The target is a DUF4926 domain-containing protein from Cyanophyceae.

Target sequence: MNETIKLLDVVALTEDLPEVNLYRGQVGTIVEILAGGKAFEVEFCDPSGRTYESLGLQPEQFIVLYFAPVSRAYSSFQVNEPR

Starting nanobody, numbered sequentially along the chain: QVQLVESGGGLVQAGGSLRLSCAASGISVSDYDMAWYRQDPGKQRALVARIRVSGSILYDDSVKGRFTISRDNAKNTVHLQMNSLKPEDTAVYYCNARGELNYKQYWGQGTQVTVSS

Folding the sequences together gives this model.
Amino acid sequence: MNETIKLLDVVALTEDLPEVNLYRGQVGTIVEILAGGKAFEVEFCDPSGRTYESLGLQPEQFIVLYFAPVSRAYSSFQVNEPR
Amino acid sequence: QVQLVESGGGLVQAGGSLRLSCAASGISVSDYDMAWYRQDPGKQRALVARIRVSGSILYDDSVKGRFTISRDNAKNTVHLQMNSLKPEDTAVYYCNARGELNYKQYWGQGTQVTVSS
């Protein structure tokens, strides 16, 4: 389920969390693996680099963002292949 | 019913130290994720440090190595030891309690920390 989620992954919220003033689409970084991999501390920083919020999230509350093209195989990295 | 009361703020010279205290009533600090936030004028509150129910601790990068959060369950208090203070640390500091299940939050009224150069 969460085998591809790792420290320093960049993630975006997939739901609103208004109680903590966070909303779908806000981007954060995984800074700690919690509960044996069942939850993840996600840090939300402003443009100057200050942490304005940090909280534990479950994998269902975010999506991992990728900058490079991904392989067709979900949950796996591929050796760099011609495209 | 829930009340968080901060104390220990004040004026201090750069390089100095302060110890902030947060006395809780109406909740047990051992049942909540406890935190210190700071607020600069015109900006949203920013996290300084958090100590979770589990005991795991998170610091903002700007305070790592200088600030220490701790919890005293017997006295129902949370502390922030602030060492090597810089003028940039000047802000109102707030105690926060956050429920693990529903993100329900309680806030103190804040204590001013002023660091002069």

All structures, and all gains or losses in binding, are computed rather than measured.

## Round 1: Q105R

The Q105R mutant looks like a step backward in predicted binding. In the binder's CDR3, Q105 hydrogen-bonds to the backbone of target E19. The arginine variant cannot be placed reliably, so loss of that bond is only a possible cause. The starting design remains the running best.

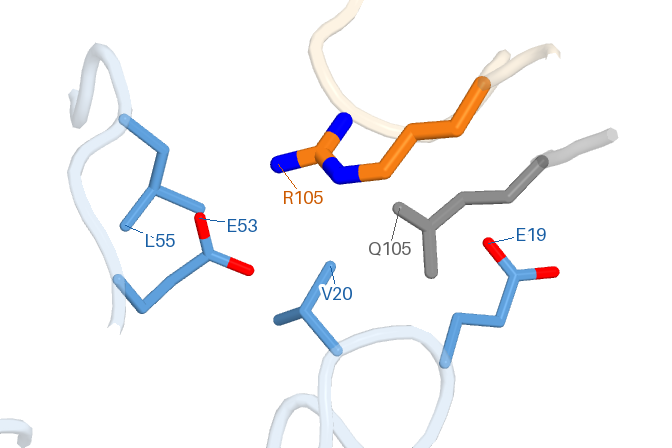
Q105R near target E19, V20, E53 and L55, with the old side chain gray, the new one orange and target residues blue. These views use one predicted model apiece and draw its polar contacts as dashes; only those that persist from model to model count as bonds in the text.

## Round 2: R98V

For R98V, the computed effect is strongly unfavorable. R98 in CDR3 forms a salt bridge with target E53 and a hydrogen bond to the backbone of target S54. The variant's pose is uncertain, but a short, nonpolar valine side chain can supply neither interaction.

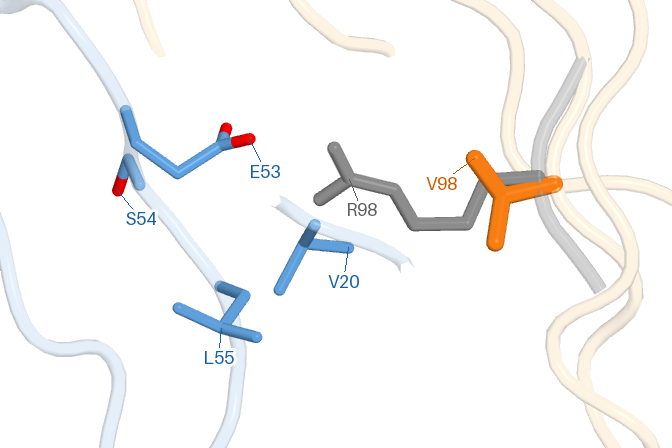
R98V laid onto the earlier design's pose, beside target V20, E53, S54 and L55.

## Round 3: S28T

With S28T, predicted binding holds about level. Neither serine nor threonine at this CDR1 position keeps contact with the target, so the added methyl group probably has little to act on. The running best retains serine.

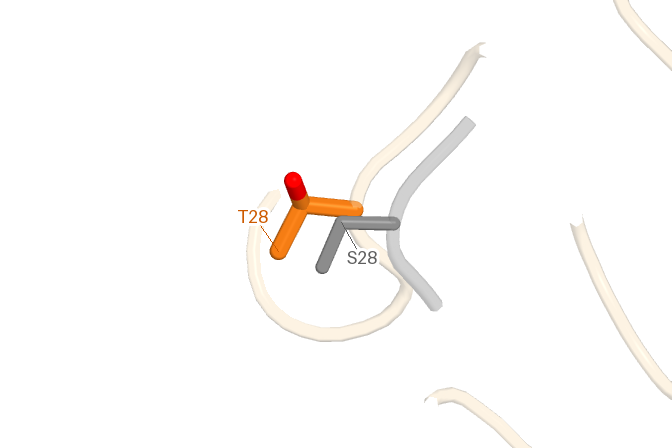
S28T, with no target residue close enough to be drawn.

## Round 4: D33R

D33R appears to improve modelled binding. D33 in CDR1 has no lasting partner on the target, whereas arginine forms a salt bridge with target E53 and hydrogen-bonds to the backbone of target S54. Binder R50 in CDR2 gives up those same contacts and pairs with target E32 and E41, while framework L47 gains packing against target E53.

The benefit plausibly comes from replacing a negative charge with a positive one near an acidic surface, and from engaging more of its glutamates. D33R joins the running best.

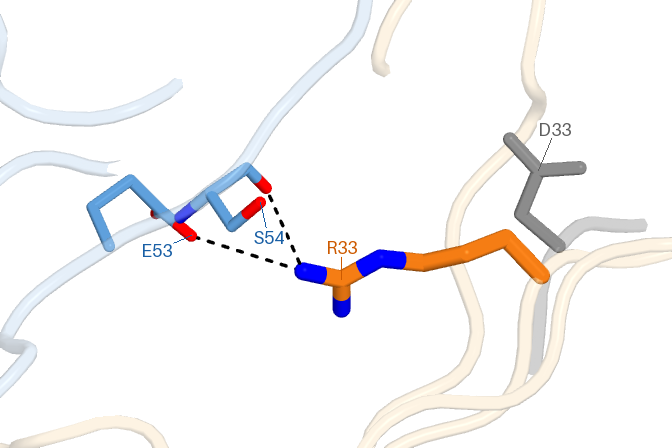
D33R beside target E53 and S54.

## Round 5: Y103R

The Y103R mutant looks like a setback in the predictions. Y103 in CDR3 lies against target L17, E19, V20 and L55 and hydrogen-bonds to the backbone of target G56. Arginine keeps the L55 and G56 contacts and forms a salt bridge with E19, but loses L17 and V20. Binder Y37 and L47 also cease packing against target E53. The new charge pair seems a poor exchange for an aromatic ring on a largely hydrophobic patch.

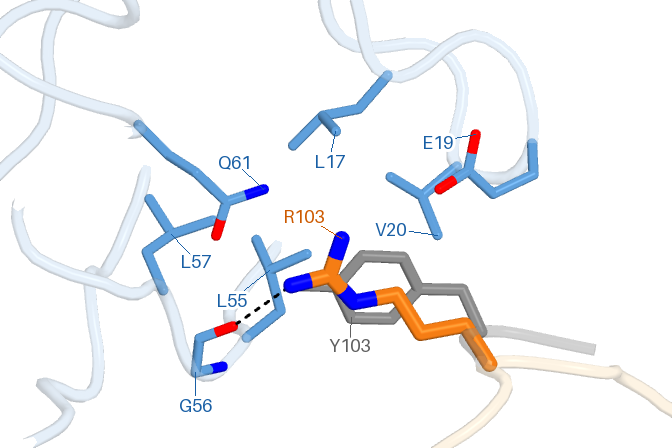
Y103R among target L17, E19, V20, L55 and G56.

## Round 6: Y103F

The predicted effect of Y103F is unfavorable. Phenylalanine still rests against target E19, V20 and L55, but the hydrogen bond to G56 and the contact with L17 disappear, as does the packing of binder L47 against target E53. Since only the hydroxyl is removed, tyrosine probably contributes a polar anchor as well as a ring.

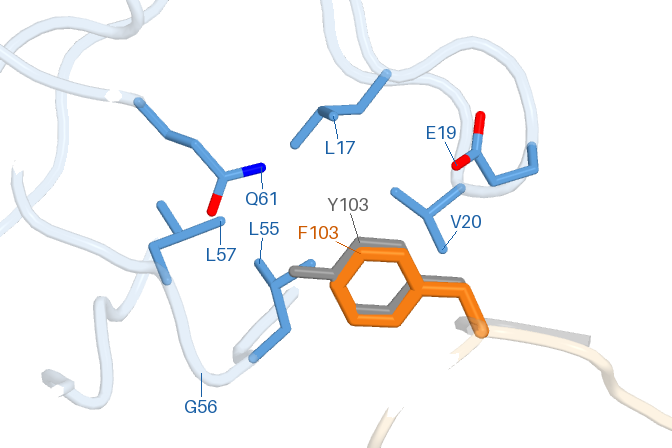
Y103F among target L17, E19, V20, L55 and G56.

## Round 7: R98K

With R98K, computed binding worsens. Lysine preserves the salt bridge to target E53 but loses arginine's packing against target V20 and its bond to the backbone of target S54. Charge alone seems insufficient here: the flat guanidinium group can donate hydrogen bonds across a wider span than lysine's amine.

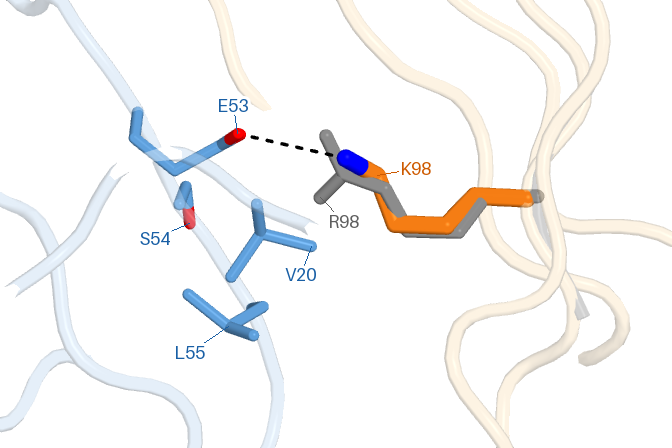
R98K beside target V20, E53, S54 and L55.

## Round 8: L58G

L58G appears to improve predicted binding greatly. L58 in CDR2 only grazes target V31, E43 and S54, and glycine makes no persistent contact. Packing is also lost between binder L47 and target E53, and between binder D60 and target T51.

These contacts do not explain the gain. Glycine may relieve crowding or let the backbone settle differently, though both ideas are conjecture. The running best now carries D33R and L58G.

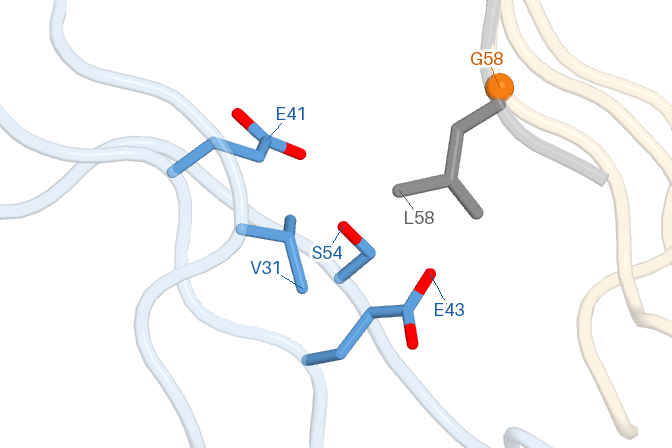
L58G near target V31, E41, E43 and S54.

## Round 9: R50S

The R50S mutant looks like a long step backward in modelled binding. Binder R50 forms salt bridges with target E32 and E41 and packs against the latter, while serine holds on to neither. Binder R52 also loses its packing with target L34, and binder D60 a hydrogen bond to target T51. The acidic pair probably needs both the reach and the charge of arginine.

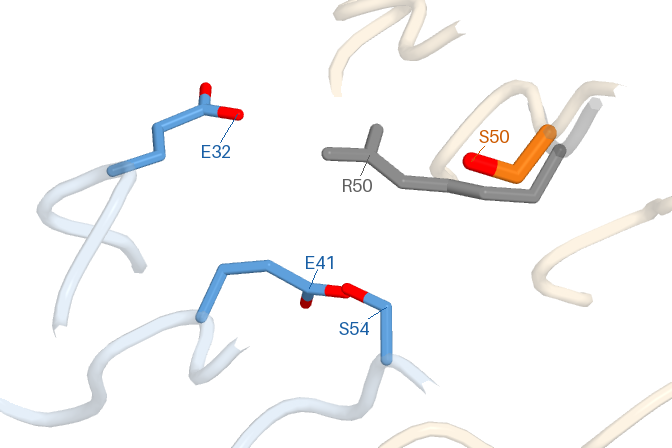
R50S near target E32, E41 and S54.

## Round 10: S56Q

For S56Q, the expected effect on binding is unfavorable. S56 in CDR2 hydrogen-bonds to target E32, whereas glutamine merely lies against it. Glutamine can donate hydrogen bonds too, so the loss suggests that the shorter serine better matches the distance to the carboxylate.

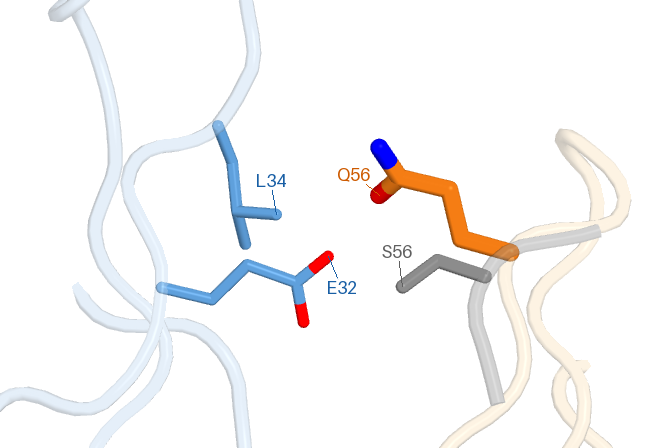
S56Q beside target E32 and L34.

## Round 11: Q105H

With Q105H, predicted binding worsens sharply. Glutamine bonds to the backbone of target E19, and the histidine variant yields no dependable pose for comparison. A rigid ring may be unable to place a donor where the flexible amide does.

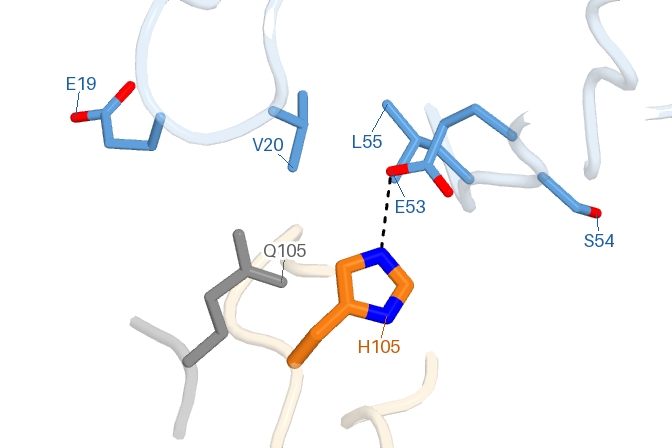
Q105H near target E19, V20, E53, S54 and L55.

## Round 12: R98Y

R98Y appears to impair computed binding severely. Arginine engages target V20, E53 and S54, while the placement of the tyrosine variant is unresolved. Taken with valine and lysine, the result suggests that positive charge matters greatly here and that arginine's shape adds to it.

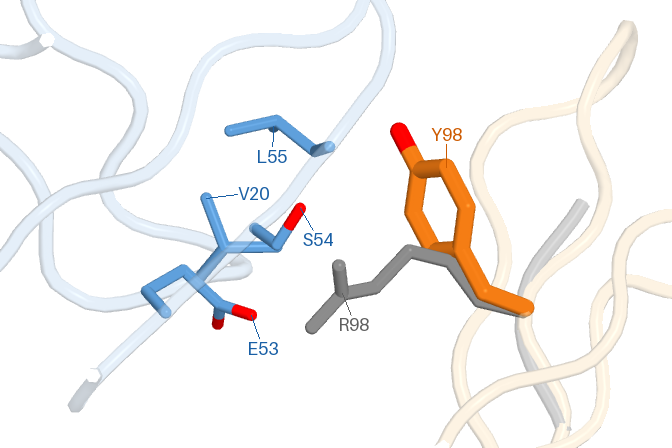
R98Y laid onto the earlier design's pose, beside target V20, E53, S54 and L55.

## Round 13: Y103S

The Y103S mutant looks like a major loss in predicted binding. Serine touches target E19 but gives up tyrosine's packing against target L17, V20 and L55 and its bond to the G56 backbone. Arginine and phenylalanine each preserve part of that hydrophobic contact, which may be why their penalties are milder.

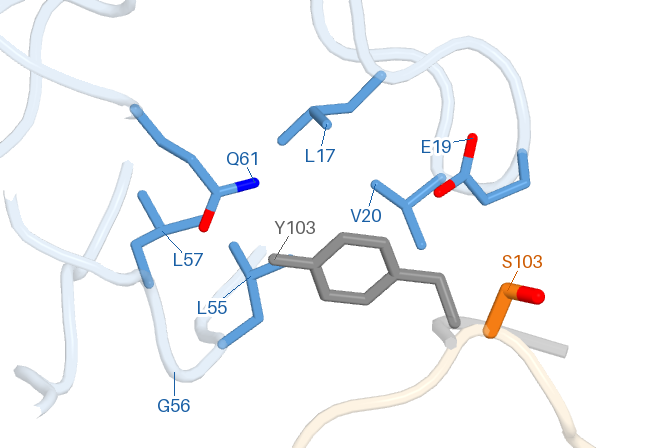
Y103S among target L17, E19, V20, L55 and G56.

## Round 14: Q105Y

The modelled effect of Q105Y is strongly unfavorable. No trustworthy structure shows what replaces glutamine's bond to the backbone of target E19. Arginine, histidine and tyrosine all fare worse than glutamine, which suggests a site that suits an amide and tolerates little extra bulk.

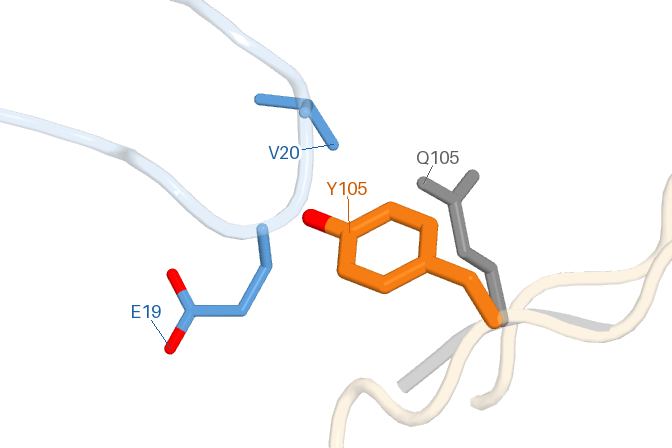
Q105Y laid onto the earlier design's pose, beside target E19 and V20.

## Round 15: R52L

With R52L, predicted binding stays about the same. R52 in CDR2 packs against target L34 and forms a salt bridge with target E41, while leucine packs against both. The bridge seems dispensable, perhaps because binder R50 already pairs with E41 or because the added packing compensates. The running best keeps arginine.

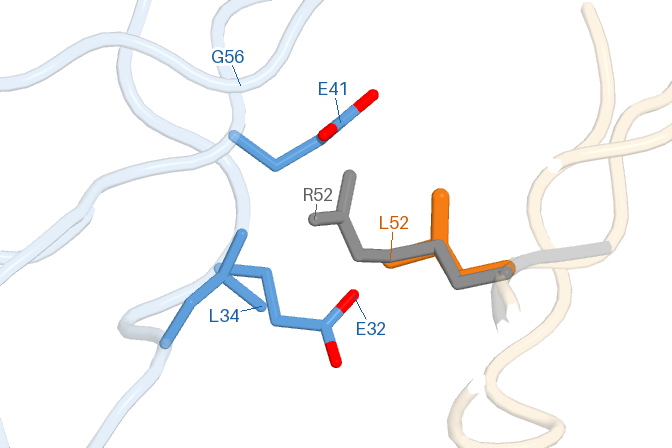
R52L near target E32, L34, E41 and G56.

## Round 16: G99N

G99N appears to improve computed binding. Neither residue at this CDR3 position has a sustained contact with the target, so the contacts offer no explanation. Asparagine may restrict the loop next to binder R98, since it is less flexible than glycine. G99N is carried forward.

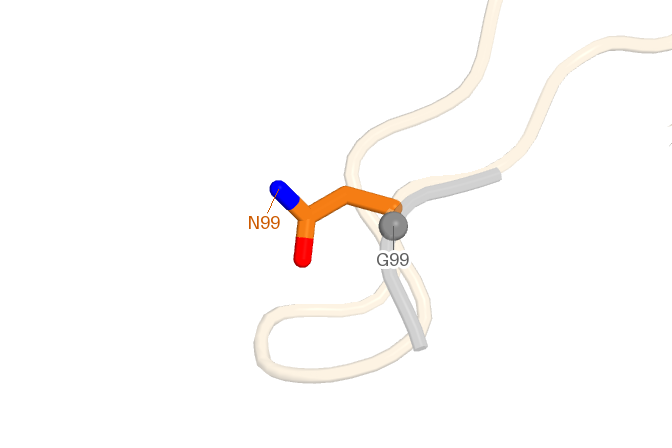
G99N, with no target residue close enough to be drawn.

## What the predictions favor

The overall best design combines D33R, L58G and G99N. It is predicted to bind far better than the starting nanobody, and its interface is modelled with confidence.

Final sequence: QVQLVESGGGLVQAGGSLRLSCAASGISVSDYRMAWYRQDPGKQRALVARIRVSGSIGYDDSVKGRFTISRDNAKNTVHLQMNSLKPEDTAVYYCNARNELNYKQYWGQGTQVTVSS

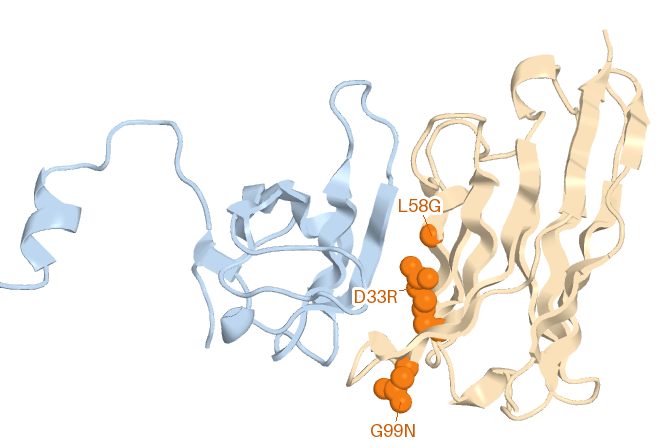
The final complex, with the target pale blue, the binder pale orange and the side chains that differ from the start as orange spheres.

The predictions favor a binder that meets this target's glutamates with well-placed arginines. Binder R33 and R98 converge on target E53 and the S54 backbone, while binder R50 spans target E32 and E41, assisted at E32 by the short hydroxyl side chain of binder S56. Position 103 favors tyrosine, which covers target L17, V20 and L55 and, in the final model, hydrogen-bonds to target Q61 and the G56 backbone. Position 105 favors glutamine for the backbone of target E19.

The framework also takes part, although no substitution tests it. Binder Y37 bonds to target E53, and binder L47 and D60 to the backbone of target T51. The target's own R50 pairs with binder D40 and rests against binder A46, with the like charge of binder K43 nearby.

Away from direct contact, the predictions prefer glycine to leucine at binder position 58 and asparagine to glycine at 99, and they tolerate threonine at 28 and leucine at 52. They disfavor removing the charge at 50 or 98, shrinking 103, and enlarging 56 or 105. Even conservative exchanges such as R98K and Y103F, each of which gives up a hydrogen bond to the target's backbone, carry a predicted cost.